The target is the transferrin-binding protein B C-lobe/N-lobe beta barrel domain-containing protein from Burkholderiales.

Target sequence: MDSLNLTSAGALVELDESLAMRSIGLCPNLSCLSRGSAKVREGGADAYTSWGRWTAGRMELRVLGLPAGITLTANHGLHYLVGTPSVTVPTSGVFGYGLIGSTQPTLSTGVVSPGVFTGSAGVAFGPGQPAKIGLDGSVSIGGASYGFATPGGASDPMRSTLSTATGYGFSGDVSAAQSGKGPLNCGAIGCPVSVRGGLFGPNAARLGLSYQIQGPAGGSTISGVGVFAQQPAQP

Starting minibinder: MLYVFAQANYDGPIKWPVDEFSDEQLEELLKFELKRIKAAKKELERRKKDGKSSPESIRWKEEKIREMEEYYEEHDRIYRERKR

Nothing here was measured: every structure and every effect on binding is a computed prediction.

## Mutant 1: L29I

Incorporating L29I is predicted to reduce affinity. L29, in the binder's first helix, rests against target L66. Isoleucine keeps that contact, but binder F21 loses its own contact with L66. Moving the side chain's branch point closer to the backbone may disturb this small hydrophobic cluster. The starting design remains the parent, the best design so far and the one that receives the next edit.

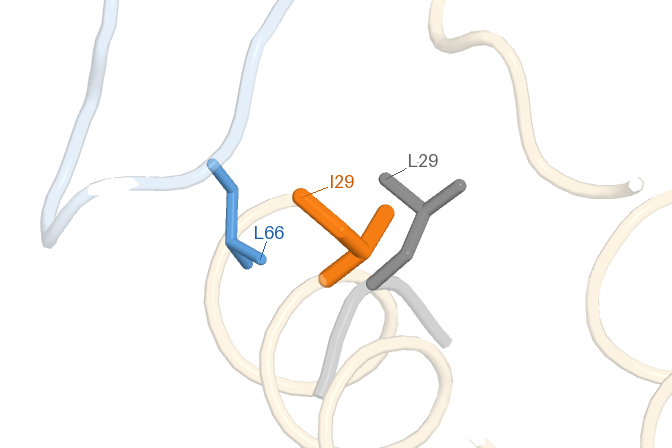
L29I beside target L66, with the old side chain in gray, the new one in orange and the target in blue. In every panel, a dashed line is a polar contact in that particular model; the discussion ignores those that don't recur across predictions.

## Mutant 2: L2E/L29F

Modelled engagement of the target by L2E/L29F stays about the same. Near the binder's N-terminus, L2 makes a backbone hydrogen bond to target G10 and leans on V82 and T84, whereas glutamate finds no stable partner. Binder F29 still reaches target L66. The pose shifts, and new backbone bonds from binder F5 and Q7 to target G83 and L81 may offset the losses. Neither edit is kept.

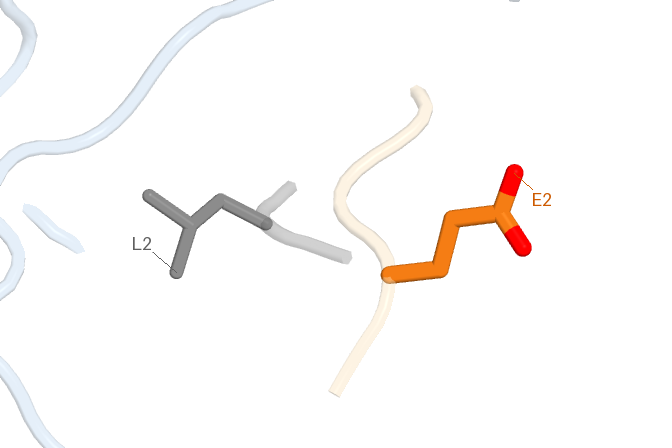
L2E, with the old binder laid onto the new pose and no target residue near enough to draw.

## Mutant 3: I14Q

When I14Q is introduced into the parent, predicted binding weakens. I14, in the loop after the binder's strand, touches target M1 and I70; the more polar glutamine keeps only I70. Further along, binder K15 loses its backbone bond to target G69, and binder P17 and F21 leave target P67. The loop seems to lose more than new contacts elsewhere repay, and I14 stays.

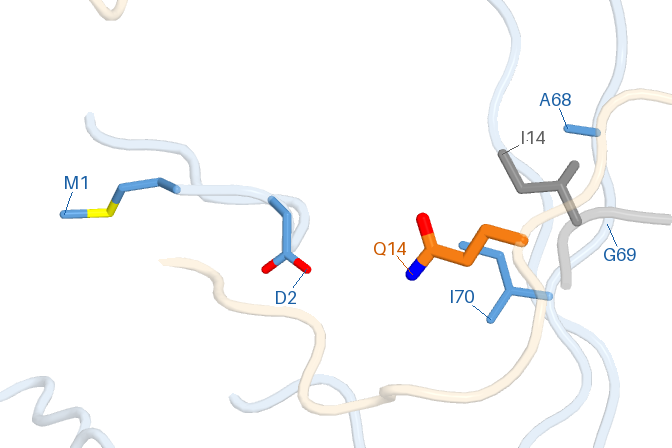
I14Q with target M1, D2, A68, G69 and I70.

## Mutant 4: A6E

For A6E, the computed call is no real difference. A6, in the binder's strand, pairs its backbone with target L6 and sits against Y80. The larger, charged glutamate only grazes target L6, T7 and L81 in a shifted pose. The binder's N-terminus loses contacts, perhaps balanced by new hydrogen bonds from binder R36 and S53 to target S3 and D173. The parent is unchanged.

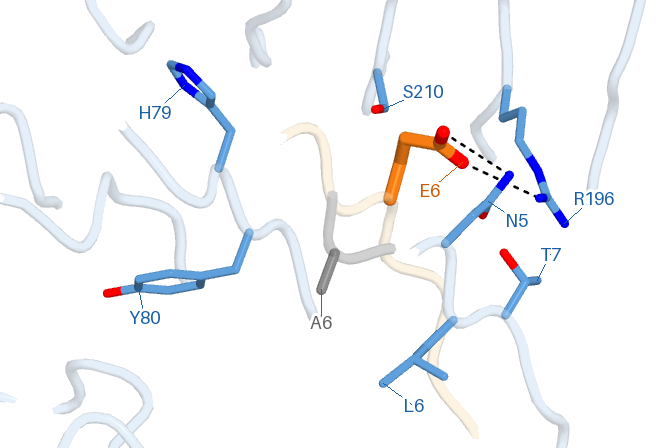
A6E among target residues including L6, T7, H79 and Y80.

## Mutant 5: A8W/Y10L

A8W/Y10L is worth a look, because it is predicted to impair binding. Tryptophan at the strand's end keeps alanine's contacts with target L4 and L78 and adds L33, M59 and I70. Binder L10 gives up target L72 but gains a backbone bond to D2. Meanwhile, binder N9 and D11 lose their backbone bonds to target G77 and S108. The extra hydrophobic contact may come at the expense of this turn, though neither edit can be blamed alone. Both are dropped.

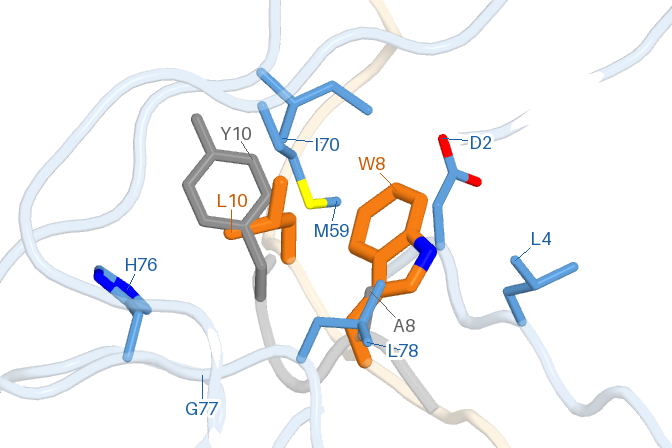
A8W/Y10L with target D2, L4, M59, I70, H76, G77 and L78.

## Mutant 6: Q7A

Incorporating Q7A is expected to lower affinity. From the binder's strand, Q7 hydrogen-bonds to target Q212, S223 and the backbone of Y211, while its own backbone pairs with H79. Alanine cannot make those side-chain bonds and merely brushes the target. Binder L2, A6 and A8 lose their backbone pairing too, suggesting that glutamine helps hold the strand in register. Q7 stays.

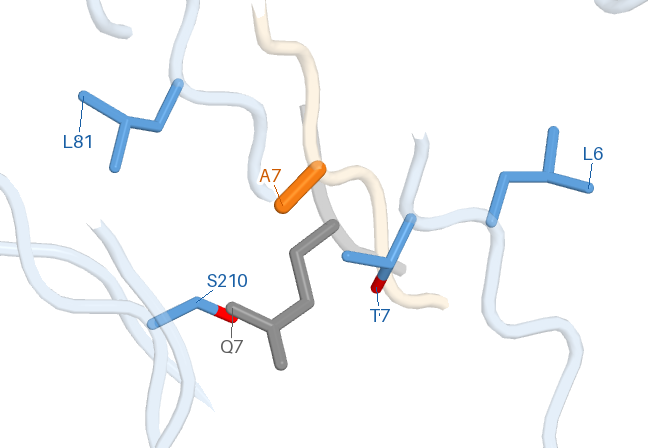
Q7A with target L6, T7, L81 and S210, the old binder laid onto the new pose.

## Mutant 7: Y3W/F21Y

Predicted engagement of the target by Y3W/F21Y intensifies. On the binder's strand, W3 keeps tyrosine's contacts with target A9, G83 and P85, and its larger ring also reaches G167, Y168, G169 and F200. In the binder's loop, Y21 stays against target L66 and P67 and adds a hydrogen bond to the P67 backbone, something its new hydroxyl suits. Either edit could be responsible, and the pair becomes the new parent.

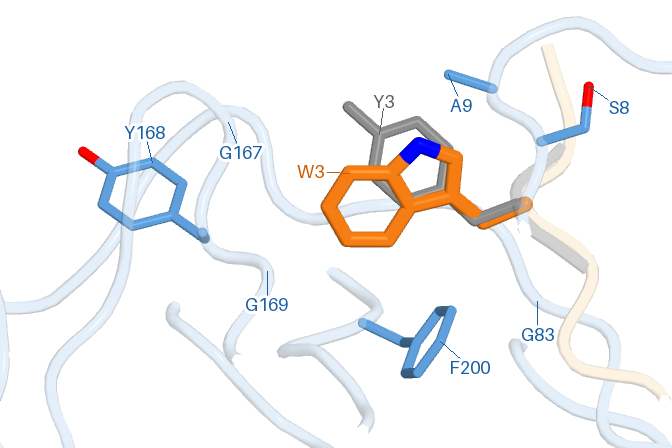
Y3W with target residues including A9, G167, Y168, G169 and F200.

## Mutant 8: N9H/Y21F

When N9H/Y21F enters the parent, modelled binding is essentially unchanged. Just past the binder's strand, N9 hydrogen-bonds to target T106, T221 and S223. Histidine loses these bonds and switches its backbone partner from target G77 to H79, while binder F21 gives up the bond to target P67. The pose shifts, and the contacts don't explain why these losses cost so little. The parent keeps N9 and Y21.

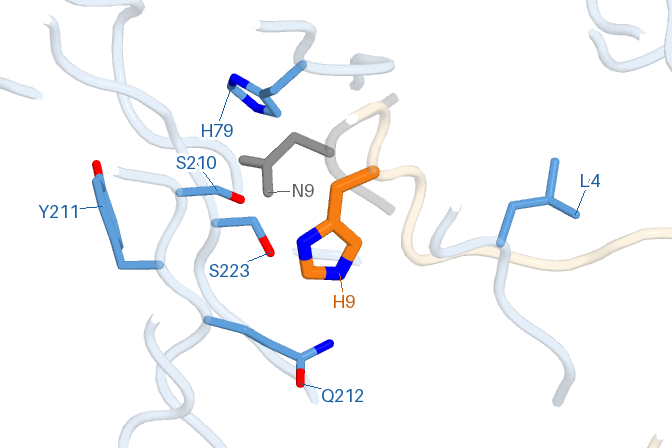
N9H near target H79, Q212 and S223, the old binder laid onto the new pose.

## Mutant 9: K15P

For K15P, the computed call is better binding. Binder K15 makes a backbone bond to target G69; proline loses it and nestles against I70 instead. The loop resettles, bringing binder I14 and W16 onto target L61 and moving binder P17 from target P67 to A68. Proline's rigid ring may favor a loop shape that fits this hydrophobic patch. K15P is carried forward.

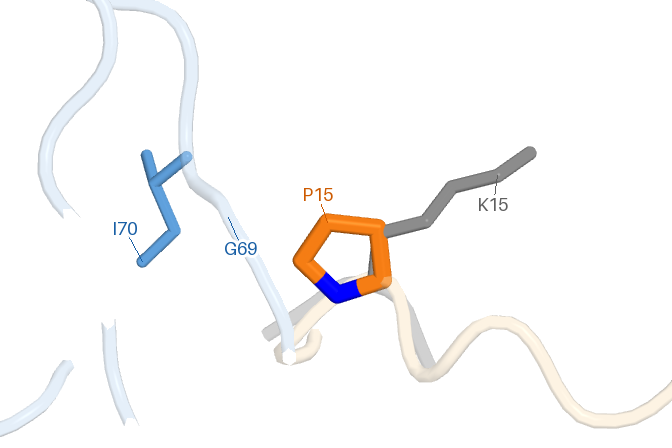
K15P with target G69 and I70, the old binder laid onto the new pose.

## Mutant 10: E56A

E56A is worth a look, because it leaves predicted binding where it is. E56, in the binder's second helix, lies against target I189 and P192, and alanine reaches only P192. Neither the charge nor the extra reach appears to matter much here. The edit is not kept.

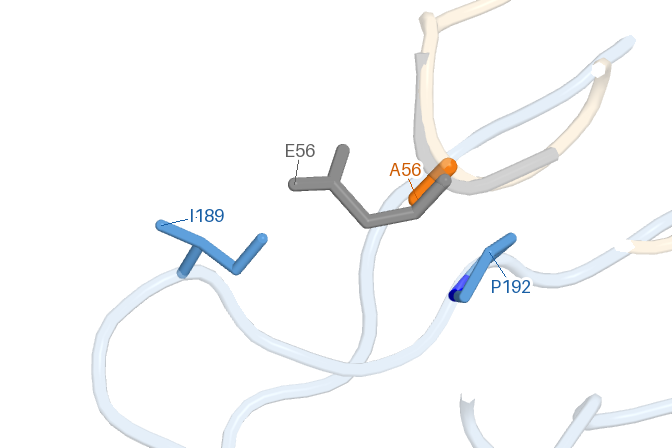
E56A with target I189 and P192.

## Mutant 11: F5Y/R47Y

Incorporating F5Y/R47Y is not expected to alter affinity. On the binder's strand, Y5 keeps most of phenylalanine's neighbors, including target L81 and F200, and adds a hydrogen bond to the G197 backbone. In the first helix, Y47 replaces a salt bridge to target D173 with simple contact, but also removes a positive charge near target R196. Binder K61 takes up a salt bridge to D173, so the trades may cancel. The parent stands.

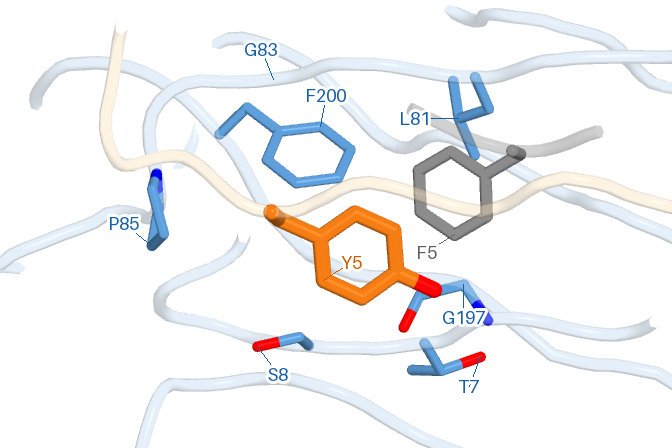
F5Y near target T7, L81, P85, G197 and F200, the old binder laid onto the new pose.

## Mutant 12: N9K/S57H

Modelled engagement of the target by N9K/S57H wanes. Lysine loses asparagine's hydrogen bonds to target T106, T221 and S223. In the second helix, H57 keeps target P192 and adds D173, but binder S53 loses its bond to D173 and binder W60 lets go of target G218 and G219. Since N9H/Y21F sheds the same asparagine bonds without a clear penalty, the lysine itself or the disturbed helix may be the problem. Both edits are discarded.

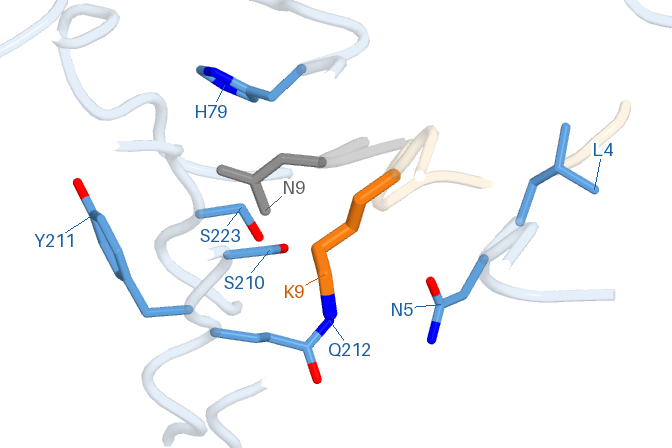
N9K near target H79, Q212 and S223, the old binder laid onto the new pose.

## Mutant 13: Y10F

When Y10F is introduced into the parent, predicted binding is left much as it is. Either ring at this binder loop position contacts target I70, so the hydroxyl looks dispensable. Binder Q7 gains a hydrogen bond to target S210 without evident benefit. The parent is unchanged.

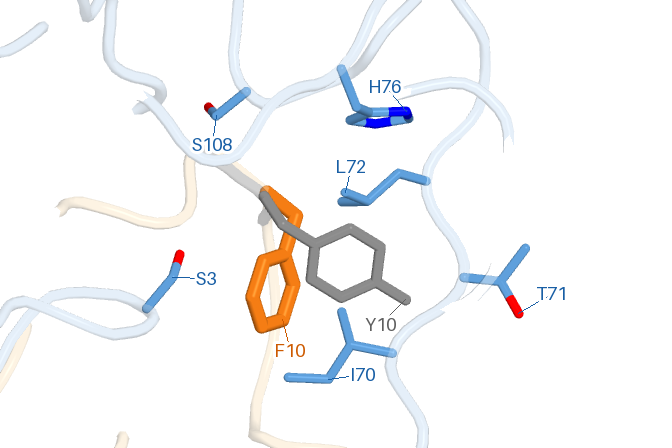
Y10F with target residues including S3, I70, L72 and H76.

## Mutant 14: W3L/Y10F

For W3L/Y10F, the computed call is stronger binding. Leucine gives up tryptophan's reach to target G167 and G169 but keeps A9, P85, F200 and the backbone bond to G83. Binder F10 touches target S3 as well as I70, binder Q7 settles against target N5 and S223, and binder G12 gains a backbone bond to target M1.

Y10F alone is neutral in this same parent, which points to W3L, at least in the company of F10. A smaller hydrophobic side chain may let the strand seat better. Both edits join the parent.

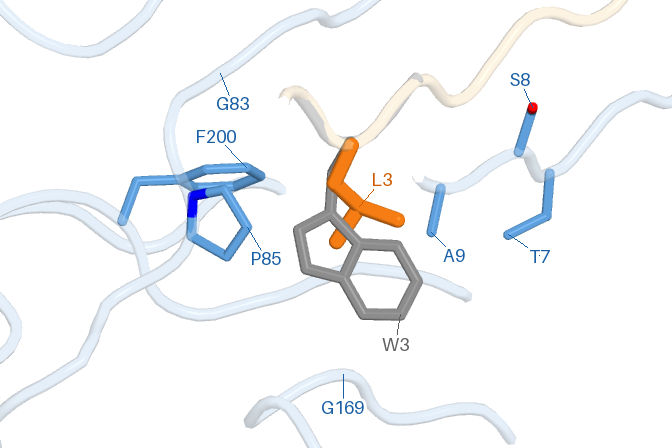
W3L with target residues including A9, G83, P85 and F200.

## Mutant 15: L3N/W60K

L3N/W60K is worth a look, because it sharply impairs predicted binding. The polar N3 retains target A9, P85 and the G83 backbone bond but loses F200. In the binder's second helix, W60 spreads across target D2, Q214, G218 and T221 and hydrogen-bonds to the G219 backbone; lysine touches only A217. Losing that broad ring is a plausible cause, but its effect cannot be separated from that of L3N. Neither edit is kept.

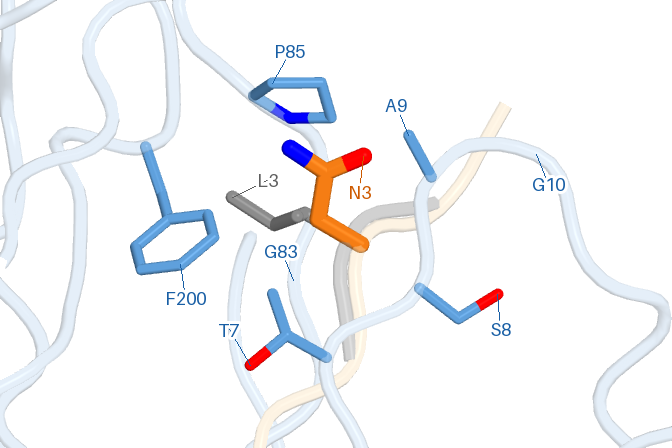
L3N with target residues including A9, G83, P85 and F200.

## Mutant 16: A6V/R36Y

Incorporating A6V/R36Y is predicted to leave affinity about the same. Valine preserves the strand's backbone bond to target L6 and adds contact with L78. Binder position 36 stays peripheral, with arginine skimming target M1 and tyrosine skimming S3. Hydrogen bonds from binder N9 to target S223 and from binder E67 to target M1 disappear, possibly offsetting any gain. The parent stands.

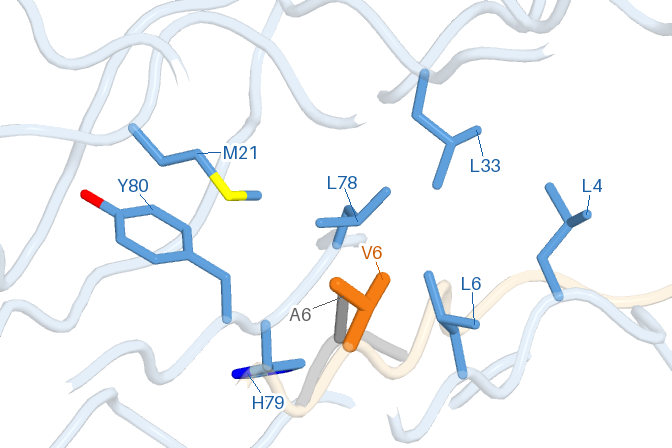
A6V with target residues including L4, L6, L78 and Y80.

## Mutant 17: A6N/I14V

Predicted engagement of the target by A6N/I14V falls steeply. In the parent, A6 pairs with the backbone of target L6, and I14 lies against target L4 and L61. The mutant cannot be placed reliably on the target, so its contacts offer no explanation. Asparagine may suit the strand poorly, or valine may be too short for the loop's hydrophobic patch, but both ideas are guesses. The edits are dropped.

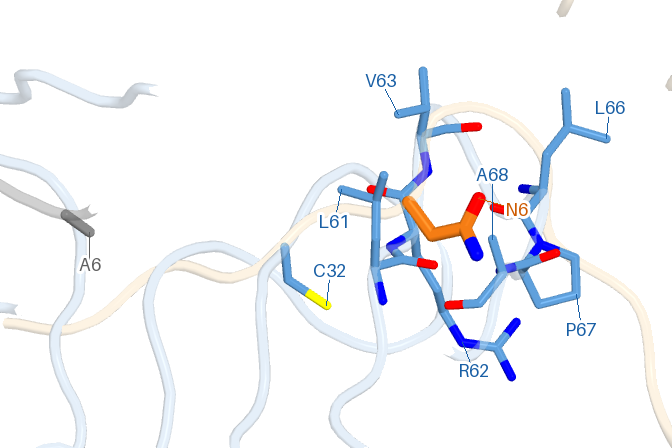
A6N, with the mutant laid onto the parent's pose and target residues including L61, V63, L66 and P67.

## What this target wants

The best design overall is mutant 14, which carries Y3L/Y10F/K15P/F21Y relative to the start. It is predicted to bind far better than the starting design, with a confidently modelled interface.

Final sequence: MLLVFAQANFDGPIPWPVDEYSDEQLEELLKFELKRIKAAKKELERRKKDGKSSPESIRWKEEKIREMEEYYEEHDRIYRERKR

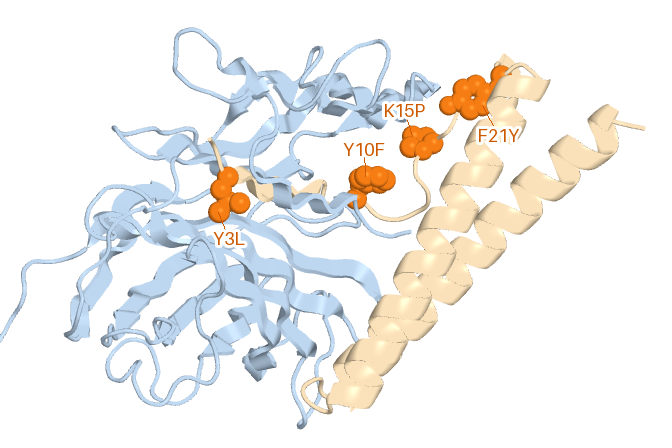
The whole final complex, with the target in pale blue, the binder in pale orange and the side chains that differ from the start as orange spheres.

The predictions favor a binder strand whose backbone pairs on both sides, with target L4 to G10 and with target G77 to G83. Along it, they favor glutamine at binder position 7 for hydrogen bonds to target Y211, Q212 and S223, and a hydrophobic residue at binder position 3 facing target A9, P85 and F200, where leucine appears to beat tryptophan. The best design also keeps an aromatic ring at 5, alanines at 6 and 8, and asparagine at 9, although mutants carrying Y5, V6, E6 or H9 fare about as well as their parents.

In the binder's loop, the predictions favor hydrophobic isoleucine at 14 and proline at 15, against the target's surface from L61 to I70. Position 10 accepts phenylalanine or tyrosine, and Y21 supplies a hydrogen bond whose separate value is untested. In the helices, leucine is preferred to isoleucine at 29, and W60 seems worth preserving for its broad contact around target G218, while E56 can be trimmed.

The predictions argue against shortening Q7 to alanine or making I14 a glutamine. They also disfavor A8W/Y10L and N9K/S57H, and most strongly L3N/W60K and A6N/I14V, with the blame within each pair unresolved. Extra contact alone does not ensure better predicted binding: the gains here all leave the strand's backbone pairing intact.